# Reshaping a minibinder for YedF, one change at a time

The target is the selenium metabolism protein YedF from Rikenellaceae; the sequence used may be only one domain of it.

Target sequence: MVEVNCIGQKCPLPLISTKKALVEHPNEVLVITIDNEISCSNLESYLTDNGVEFSVVKNGTLSTITTGSKSTITPLKEPEPYCSTSSDQGYIVVLDGTEMGQGSSELGTILLKGFLTALSENDSLPVELICYNGGVKLASSDSAFCEYLKKLNGKGVKVTLCGTCVDFYGIKETLAVGEISNMYYILNRLSSSLKIVKP

The binder is an 82-residue minibinder built from five strands and a helix.

Starting binder sequence: NALRIRYISPNYRAYDTDDPYLSVVVVLKYDPDSGREFPVLRLSYPLKDGGVLLYSGRIEDDLAEIEAKAERFLARAEELNQ

Folding the sequences together gives this model.
Amino acid sequence: MVEVNCIGQKCPLPLISTKKALVEHPNEVLVITIDNEISCSNLESYLTDNGVEFSVVKNGTLSTITTGSKSTITPLKEPEPYCSTSSDQGYIVVLDGTEMGQGSSELGTILLKGFLTALSENDSLPVELICYNGGVKLASSDSAFCEYLKKLNGKGVKVTLCGTCVDFYGIKETLAVGEISNMYYILNRLSSSLKIVKP
Amino acid sequence: NALRIRYISPNYRAYDTDDPYLSVVVVLKYDPDSGREFPVLRLSYPLKDGGVLLYSGRIEDDLAEIEAKAERFLARAEELNQ
């Protein structure tokens, strides 16, 4: 196996180092260590698009990526398009309902639509959307908001859903985006050093 | 741990498992360089210390392959949670 230490590095250095290691060691397991959540997310997208199997253990800002088999034949994609030009720090968006704020339900729905529209068009995308309570409904095909979440997810934003909440609202059968998780994971993310944006 | 399709659309499929925290999804990704789409298996499981184990890999969209990978992944997650 080949160790790739990306601690303290920012985009594009982790991507460049990983591409170099993939080229120089095509039959080796790479173990990549990263302490930047934006760089980790970009690298996950890079590996996925190059057909590289991988697993990640994430805890706080520290991530360890272990590569597996490589199914694509070549050429490897260029790193630069995977580098974010976003703000100084990544951020997490929390969605806990189908409305932005408290007050009129009609206005709250309009505001949330505006927020998600602006978010999906923003140059600085969040690392993750975390949905719990009523917010998990947004990931259902029954929700008008589902397409916004799918658009963000297609751009590399991780969508995380509280499993207990999915079960409570009975929407498991219609989930069209996102990955089911639990409150231990959610607490870890909400207590991270990343900025939390909760509309 | 038999997988049952929970949701299906043209570019997203999710499976039910006996473990409510094991996420098993297949996403159809588009590669603009080749002009082709390819299925990607994504697995996710929360760790007891607040971390997460994640897997991503291109697959042939074969149920037996998905089941085998999900079983190995869950075993790894359980090992990490000991």

The structures were modelled, and each effect on binding was a computed judgement drawn from how a structure prediction model scored the interface, not a measurement. Whether any of these designs really binds is unknown.

The target's site was mixed in character. One edge offered the strand from Glu53 to Asn59, with Glu44, Thr48 and Asp49 on a helix nearby. Another region ran from Lys172 through Leu175, Ala176 and Val177 to Glu179 and Ile180. Acidic and basic residues sat close together among greasy ones, so a charge could meet a partner or a rival.

In the starting design, the binder's fifth strand paired with the target's edge strand through backbone hydrogen bonds, while its first two strands lay over the Lys172 to Gly178 region. Each variant below changed the incumbent, the best design so far. A variant predicted to be better became the new incumbent; otherwise its changes were dropped.

## Tyrosine in place of Arg6, aspartate in place of Tyr55

Versus the incumbent, this variant was probably a far weaker binder, so the starting design stayed. The binder's Arg6, on strand 1, had hydrogen-bonded to the backbone of the target's Lys172 and lain against Lys172, Glu173 and Leu175. Tyr55, on strand 5, had hydrogen-bonded to the target's Glu53. The model could not place the new binder reliably, so its contacts cannot be read. Aspartate would have brought a negative charge towards Glu53, a possible source of repulsion, but the two changes cannot be separated.

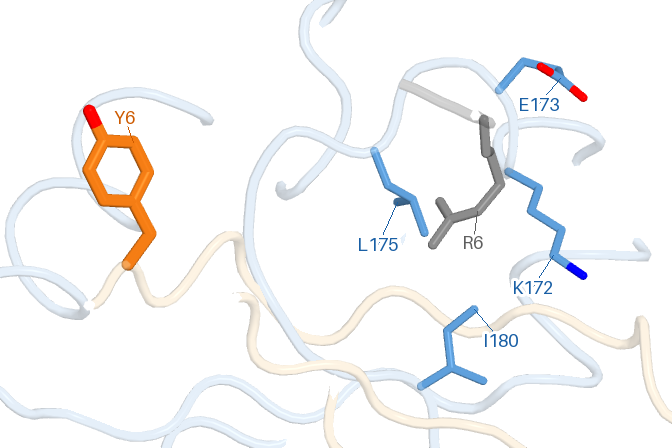
Close-up of tyrosine in place of Arg6, laid onto the earlier design's pose, with the target's Lys172, Glu173, Leu175 and Ile180; the old side chain is gray, the new one orange and the target's residues blue. Throughout, dashed lines are the polar contacts of just the one model drawn; some don't hold up in repeat predictions, and the text doesn't count them.

## Phenylalanine in place of Tyr12, alanine in place of Arg58

In this variant, recognition of the target was predicted to equal that of the incumbent, which was kept. Tyr12, on the binder's strand 2, had rested on the target's Ala176 and Val177 and hydrogen-bonded to the backbone of Gly178. Phenylalanine, lacking the hydroxyl, lost that bond and kept only light contact with Val177, Gly178 and Ile180. Arg58, on strand 5, had touched the target only lightly, and alanine did the same. The binder's Asp16 and Lys29 also lost their salt bridges to Lys172 and Asp49, yet the prediction held level; the contacts do not show why.

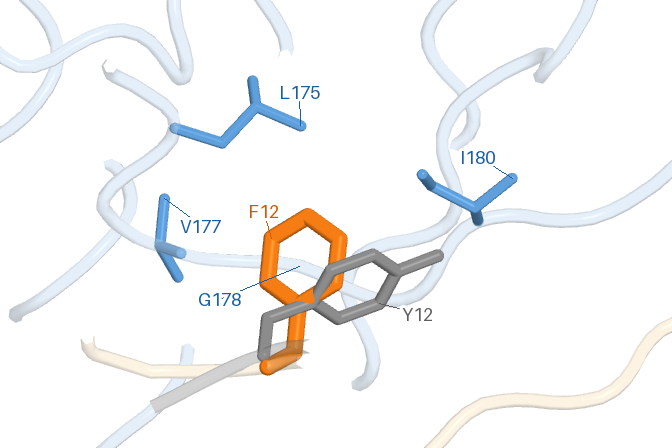
Close-up of phenylalanine in place of Tyr12, with the old binder laid onto the new pose, and the target's Leu175, Val177, Gly178 and Ile180.

## Arginine in place of Tyr12

This change likely made the binder neither tighter nor looser than the incumbent, and it was not carried forward. Arginine kept a hydrogen bond to the backbone of the target's Gly178 but gave up the tyrosine's contact with Ala176 and Val177. The whole binder shifted in its modelled pose, and Arg6 and Tyr7 lost some of their contacts with Lys172, Thr174 and Leu175. With phenylalanine also level here, position 12 appeared tolerant.

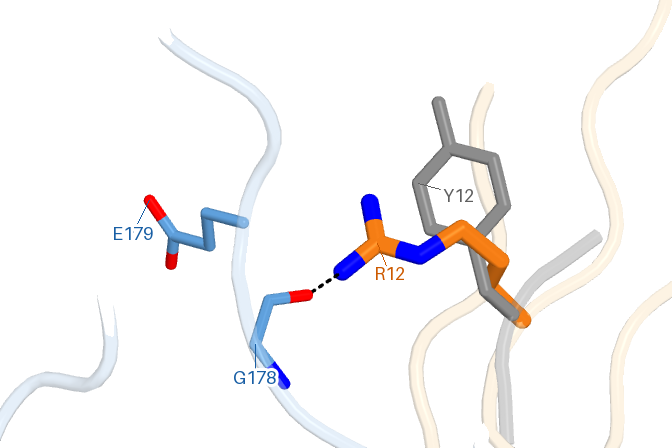
Close-up of arginine in place of Tyr12, with the old binder laid onto the new pose, and the target's Gly178 and Glu179.

## Threonine in place of Val52

Versus the incumbent, this variant was probably an equally good binder, and the incumbent stayed. Val52 sat on the binder's strand 5, where its backbone paired with the target's Lys58 and its side chain rested on Lys58 and Tyr185. Threonine preserved the backbone pairing but not the side-chain contact. Since pairing between backbones does not depend on the side chain's polarity, its survival may have helped hold the prediction steady.

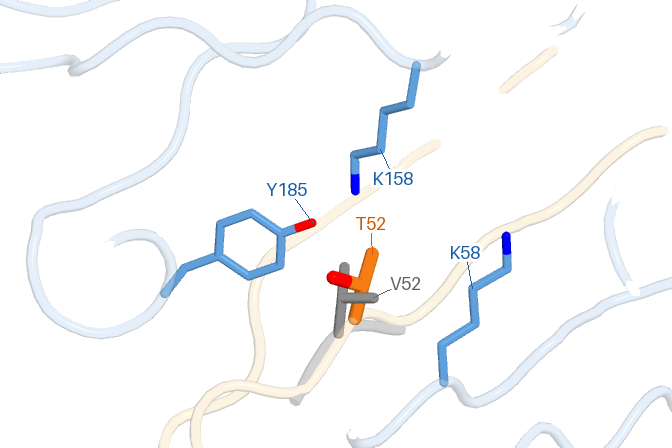
Close-up of threonine in place of Val52, with the target's Lys58, Lys158 and Tyr185.

## Asparagine in place of Asp49, threonine in place of Val52

In this variant, recognition of the target was predicted to be on a par with the incumbent, which remained in place. Asp49 lay in the loop before the binder's strand 5 and hydrogen-bonded to the target's Asn59. Asparagine, similar in size but uncharged, lost that bond and only grazed Asn59 and Asn188. Threonine at 52 again kept the backbone pairing with Lys58. Adding the loop change to the threonine brought no predicted gain or loss against the same incumbent, so the hydrogen bond from Asp49 did not look decisive.

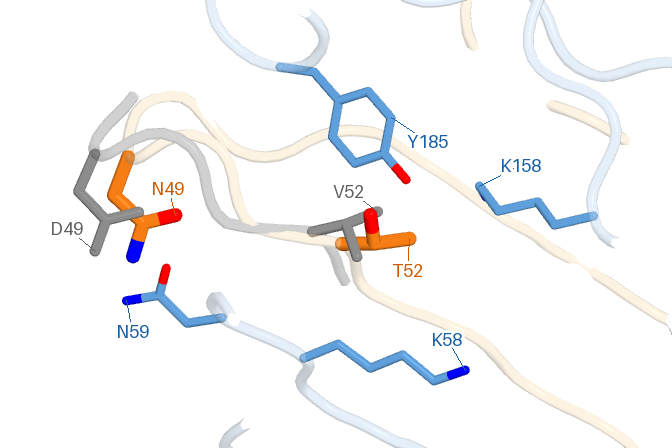
Close-up of threonine in place of Val52 and asparagine in place of Asp49, with the target's Lys58, Asn59, Lys158 and Tyr185.

## Lysine in place of Phe38

This change likely made the binder looser than the incumbent, so Phe38 was retained. Phe38, on the binder's strand 4, touched the target's Thr48 and Asp49 only lightly. Lysine made no lasting contact of its own, even with acidic Asp49 nearby. The binder's Lys29 also lost its salt bridge to Asp49, and Ser56 its hydrogen bond to Thr48. One inference is that replacing a greasy aromatic with a charge cost something that no new partner repaid.

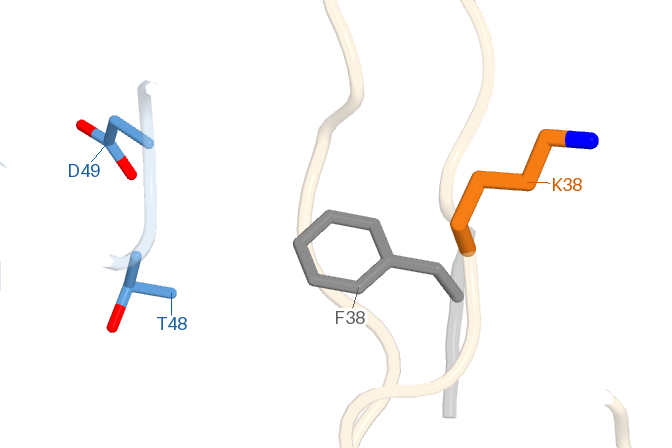
Close-up of lysine in place of Phe38, with the target's Thr48 and Asp49.

## Valine in place of Arg6, leucine in place of Tyr7

Versus the incumbent, this variant was probably just as good a binder, but no better, so the incumbent stayed. Arg6 and Tyr7 are neighbours on the binder's strand 1; Tyr7 had reached the target's Ser141, Glu173, Thr174, Leu175 and Ala176. Neither valine nor leucine held a lasting contact, and the pose shifted. The binder's Asp16 lost its salt bridge to Lys172, while Tyr21 and Pro46 came away from Asn182. These losses would suggest a poorer result, and the contacts do not explain why none was predicted.

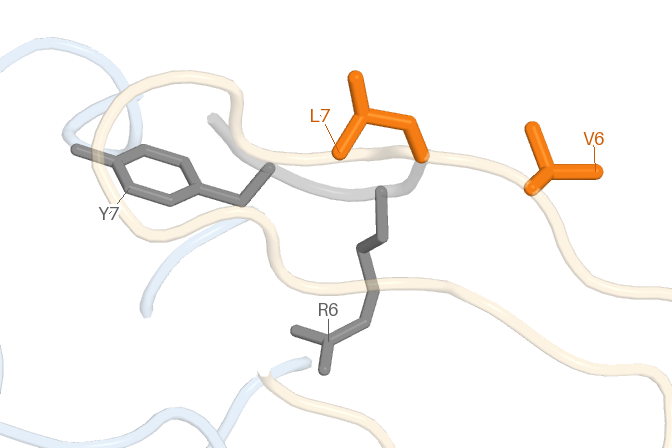
Close-up of leucine in place of Tyr7 and valine in place of Arg6, with the old binder laid onto the new pose; no target residue is close enough to be drawn.

## Glutamate in place of Leu54

In this variant, recognition of the target was predicted to improve on the incumbent, and glutamate at 54 was carried forward. Leu54, on the binder's strand 5, had paired through its backbone with the target's Val56 and rested on that residue. Glutamate kept the pairing and formed salt bridges with the target's Lys58 and Lys158. The target's Glu44 was also close, an unfavorable like charge. The likely reason for the gain is that a negative charge now answered two lysines, which leucine could not do.

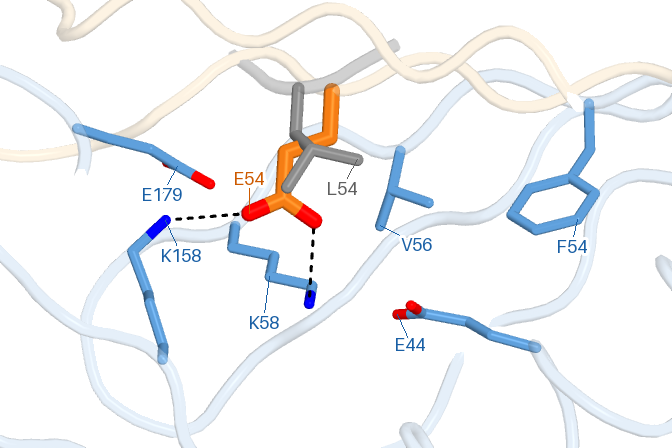
Close-up of glutamate in place of Leu54, with the target's Glu44, Phe54, Val56, Lys58, Lys158 and Glu179.

## Alanine in place of Gly57

This change likely made the binder looser than the new incumbent, so Gly57 stayed. Gly57, on the binder's strand 5, had only light contact with the target's Glu53. Alanine, one methyl group larger, sat more firmly against that same residue. More contact here did not bring a better prediction, and the listed contacts do not explain the loss.

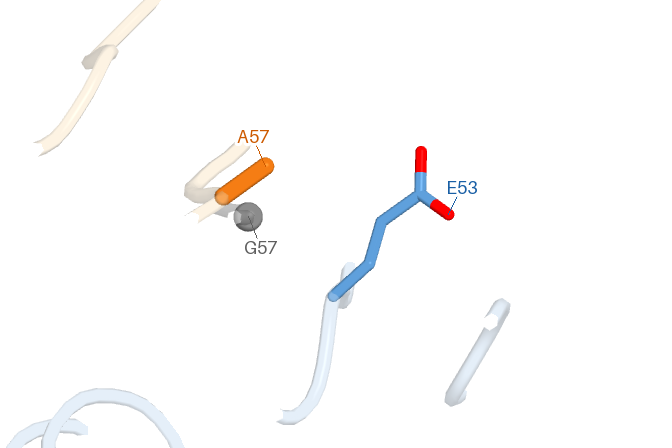
Close-up of alanine in place of Gly57, with the target's Glu53.

## Asparagine in place of Ser23, arginine in place of Ser56

Versus the incumbent, this variant was probably the stronger binder, and both changes were carried forward. Ser23, on the binder's strand 3, had rested on the target's Glu179; asparagine kept that contact, reached Ile180 and hydrogen-bonded to its backbone. Ser56, on strand 5, had hydrogen-bonded to the target's Thr48. Arginine gave that up for a salt bridge with Glu44, while the backbone pairing with Phe54 remained. Opposite charges at 56 and Glu44 plausibly helped, but the changes came together and their shares are unknown.

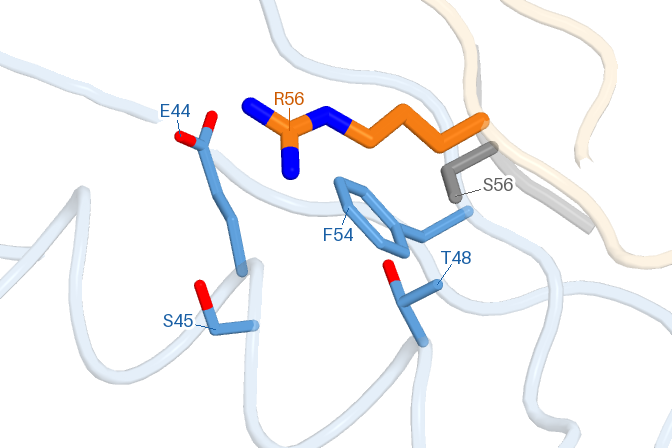
Close-up of arginine in place of Ser56, with the target's Glu44, Ser45, Thr48 and Phe54.

## Tyrosine in place of Arg6, tyrosine in place of Gly50

In this variant, recognition of the target was predicted to be far poorer than in the incumbent, which was kept. Arg6 now hydrogen-bonded to the backbone of both Lys172 and Leu175 on the target. Gly50, at the start of the binder's strand 5, used its own backbone to hydrogen-bond to the target's Asn188. Once again the model settled on no reliable placement, so the new contacts are unknown. Tyrosine lacks arginine's positive charge and is far bulkier than glycine, but the blame cannot be divided.

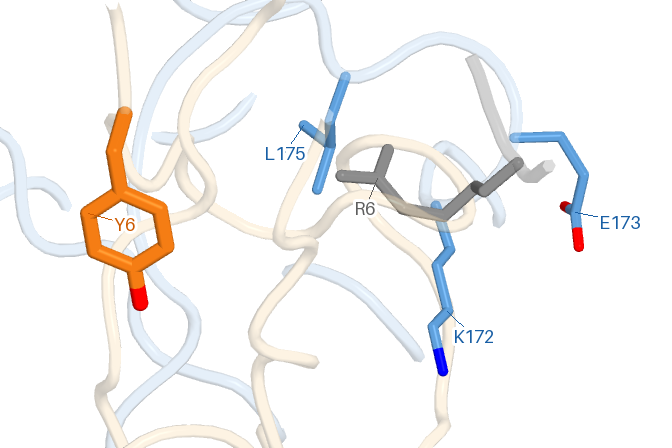
Close-up of tyrosine in place of Arg6, laid onto the earlier design's pose, with the target's Lys172, Glu173 and Leu175.

## Asparagine in place of Lys29

This change likely made the binder neither tighter nor looser than the incumbent, and Lys29 stayed. Lys29, on the binder's strand 3, had formed a salt bridge with the target's Asp49. Asparagine, being uncharged, could not, and made only slight contact with Thr48 and Asp49. The level prediction suggests that this salt bridge contributed little on its own.

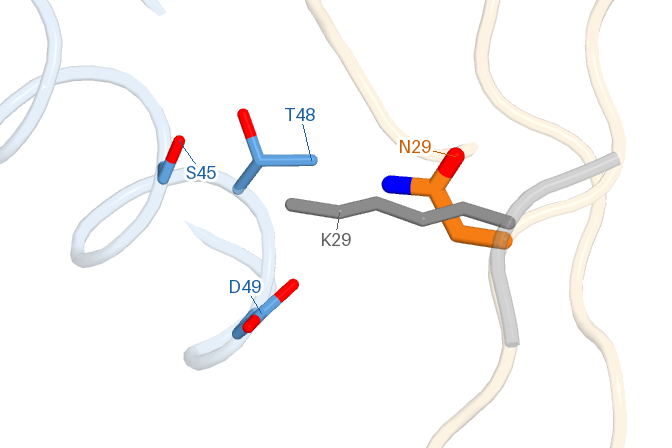
Close-up of asparagine in place of Lys29, with the target's Ser45, Thr48 and Asp49.

## Histidine in place of Gly50, phenylalanine in place of Leu80

Versus the incumbent, this variant was probably a much weaker binder, so neither change was kept. Histidine at 50 retained the backbone hydrogen bond to the target's Asn188 and added contact with Tyr184 and Asn188. On the binder's helix, phenylalanine at 80 rested on the target's Val57, which Leu80 had only brushed. Both positions thus gained contact while the prediction fell sharply. Crowding by the larger side chains is one possible reason, though the contacts do not prove it.

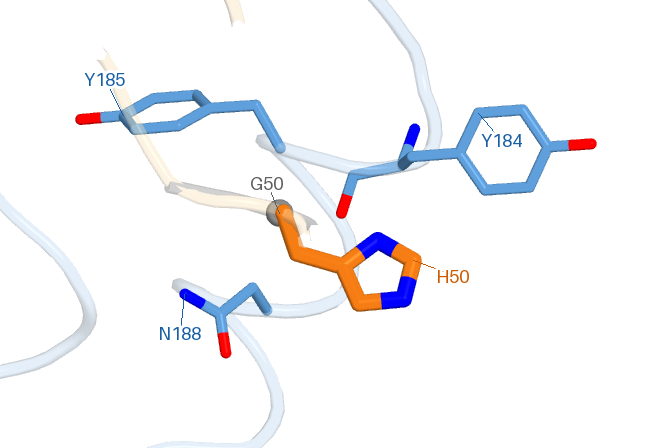
Close-up of histidine in place of Gly50, with the target's Tyr184, Tyr185 and Asn188.

## Lysine in place of Arg6

In this variant, recognition of the target was predicted to be poorer than in the incumbent, and Arg6 was retained. Lysine kept the positive charge but lost the hydrogen bonds to the backbone of the target's Lys172 and Leu175, resting only on Leu175. Nearby, the binder's Tyr7 and Tyr12 lost contacts with Ser141, Thr174 and Ala176. This was the only test of position 6 alone, and it suggests that positive charge by itself did not replace arginine's hydrogen bonding.

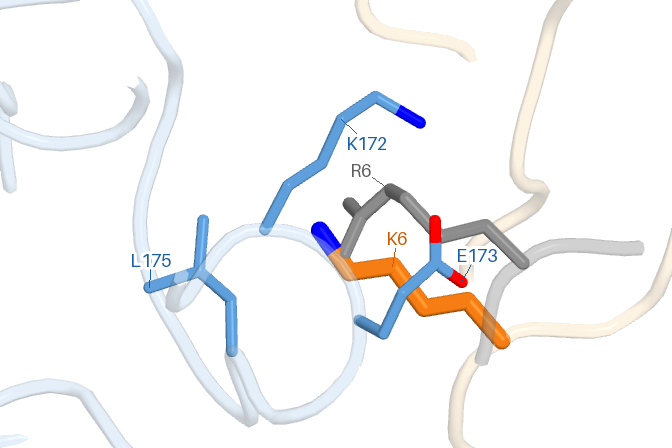
Close-up of lysine in place of Arg6, with the target's Lys172, Glu173 and Leu175.

## Asparagine in place of Tyr21, glutamate in place of Gly50

This pair of changes likely made the binder looser than the incumbent, which stayed. Tyr21, in a loop of the binder, had rested on the target's Ile180, Ser181 and Asn182; the smaller, polar asparagine held no lasting contact. Glutamate at 50 made none either, and the backbone hydrogen bond to Asn188 was lost. The pose shifted, and Arg6 lost its hold on Lys172 and Leu175. Losing the aromatic surface may have contributed, but the two changes were not separated.

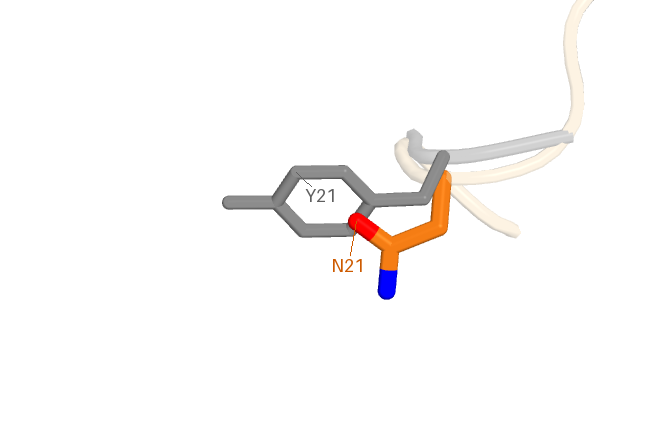
Close-up of asparagine in place of Tyr21, with the old binder laid onto the new pose; no target residue is close enough to be drawn.

## Tyrosine in place of Asp16

Versus the incumbent, this variant was probably an equally good binder, and Asp16 was kept. Asp16, on the binder's strand 2, had formed a salt bridge with the target's Lys172 while sitting near the like-charged Glu173. Tyrosine gave up the salt bridge but hydrogen-bonded to Glu173 and rested against it. Losing an attraction and a repulsion together may explain the even result.

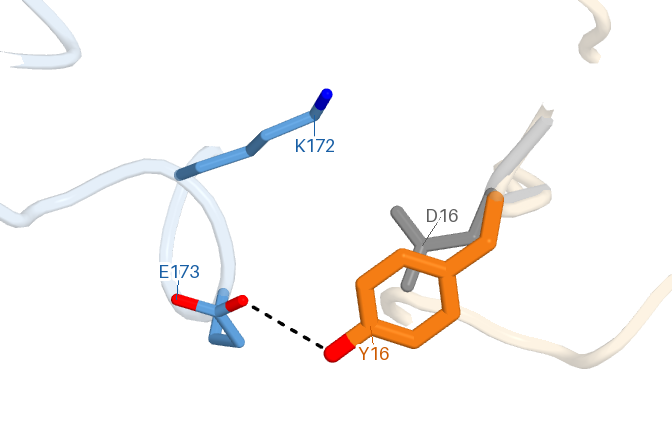
Close-up of tyrosine in place of Asp16, with the target's Lys172 and Glu173.

## Tryptophan in place of Tyr21, histidine in place of Leu53

In this variant, recognition of the target was predicted to match that of the incumbent, which remained. Tryptophan, another large aromatic, kept the contacts with the target's Ile180, Ser181 and Asn182 and added Gly163. Histidine at 53, on the binder's strand 5, touched the target as lightly as leucine had. Gly50 lost its backbone hydrogen bond to Asn188, yet the overall prediction did not move.

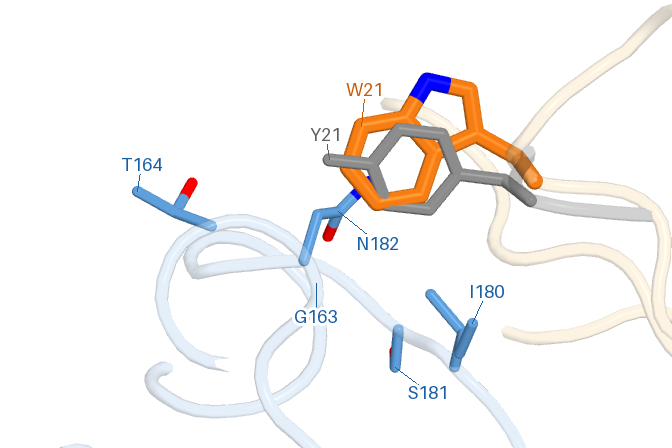
Close-up of tryptophan in place of Tyr21, with the target's Gly163, Thr164, Ile180, Ser181 and Asn182.

## The best design

The best design was the incumbent carrying glutamate at 54, asparagine at 23 and arginine at 56. It was predicted to be a far better binder than the starting design.

Final binder sequence: NALRIRYISPNYRAYDTDDPYLNVVVVLKYDPDSGREFPVLRLSYPLKDGGVLEYRGRIEDDLAEIEAKAERFLARAEELNQ

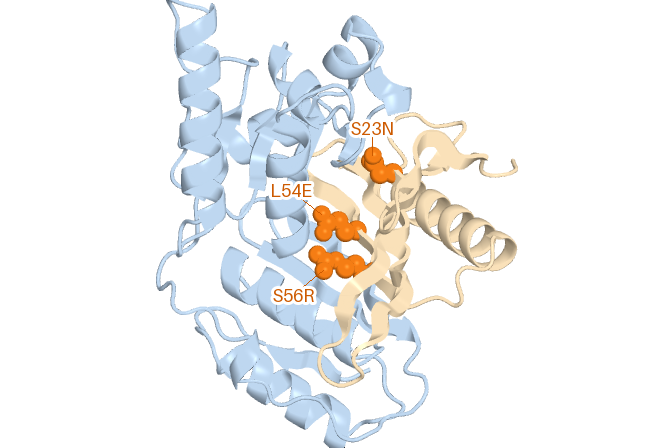
The whole final complex, with the target pale blue, the binder pale orange and the side chains that differ from the start shown as orange spheres.

## What this target wants from a binder

The predictions favored a fifth strand that pairs with the target's edge strand and carries charges matched to their surroundings. Position 54 suited an acidic side chain facing Lys58 and Lys158, the clearest single gain. Position 56 suited a basic one facing Glu44, and position 23 a small polar one able to bond to the backbone of Ile180, though these two were tested only together.

At position 6, arginine was the safest choice: lysine alone was predicted to be worse, and both variants with tyrosine far worse, though each had a companion change. Valine there, paired with leucine at 7, came out level in a shifted pose, so arginine was not strictly required. At position 21 a large aromatic seemed prudent, since tryptophan held level and asparagine did not, again with companions.

Position 50 was best left as glycine: tyrosine, histidine and glutamate all accompanied losses, though never alone. The predictions also favored keeping Gly57 and Phe38. Positions 12, 16, 29 and 52 tolerated the changes tried, leaving room for variation but no predicted gain.

The broader lesson is that extra contact was a poor guide by itself. Alanine at 57 and histidine at 50 both touched more of the target in variants predicted to be worse. What the predictions favored was charge placed opposite its partner, with the backbone pairing left intact.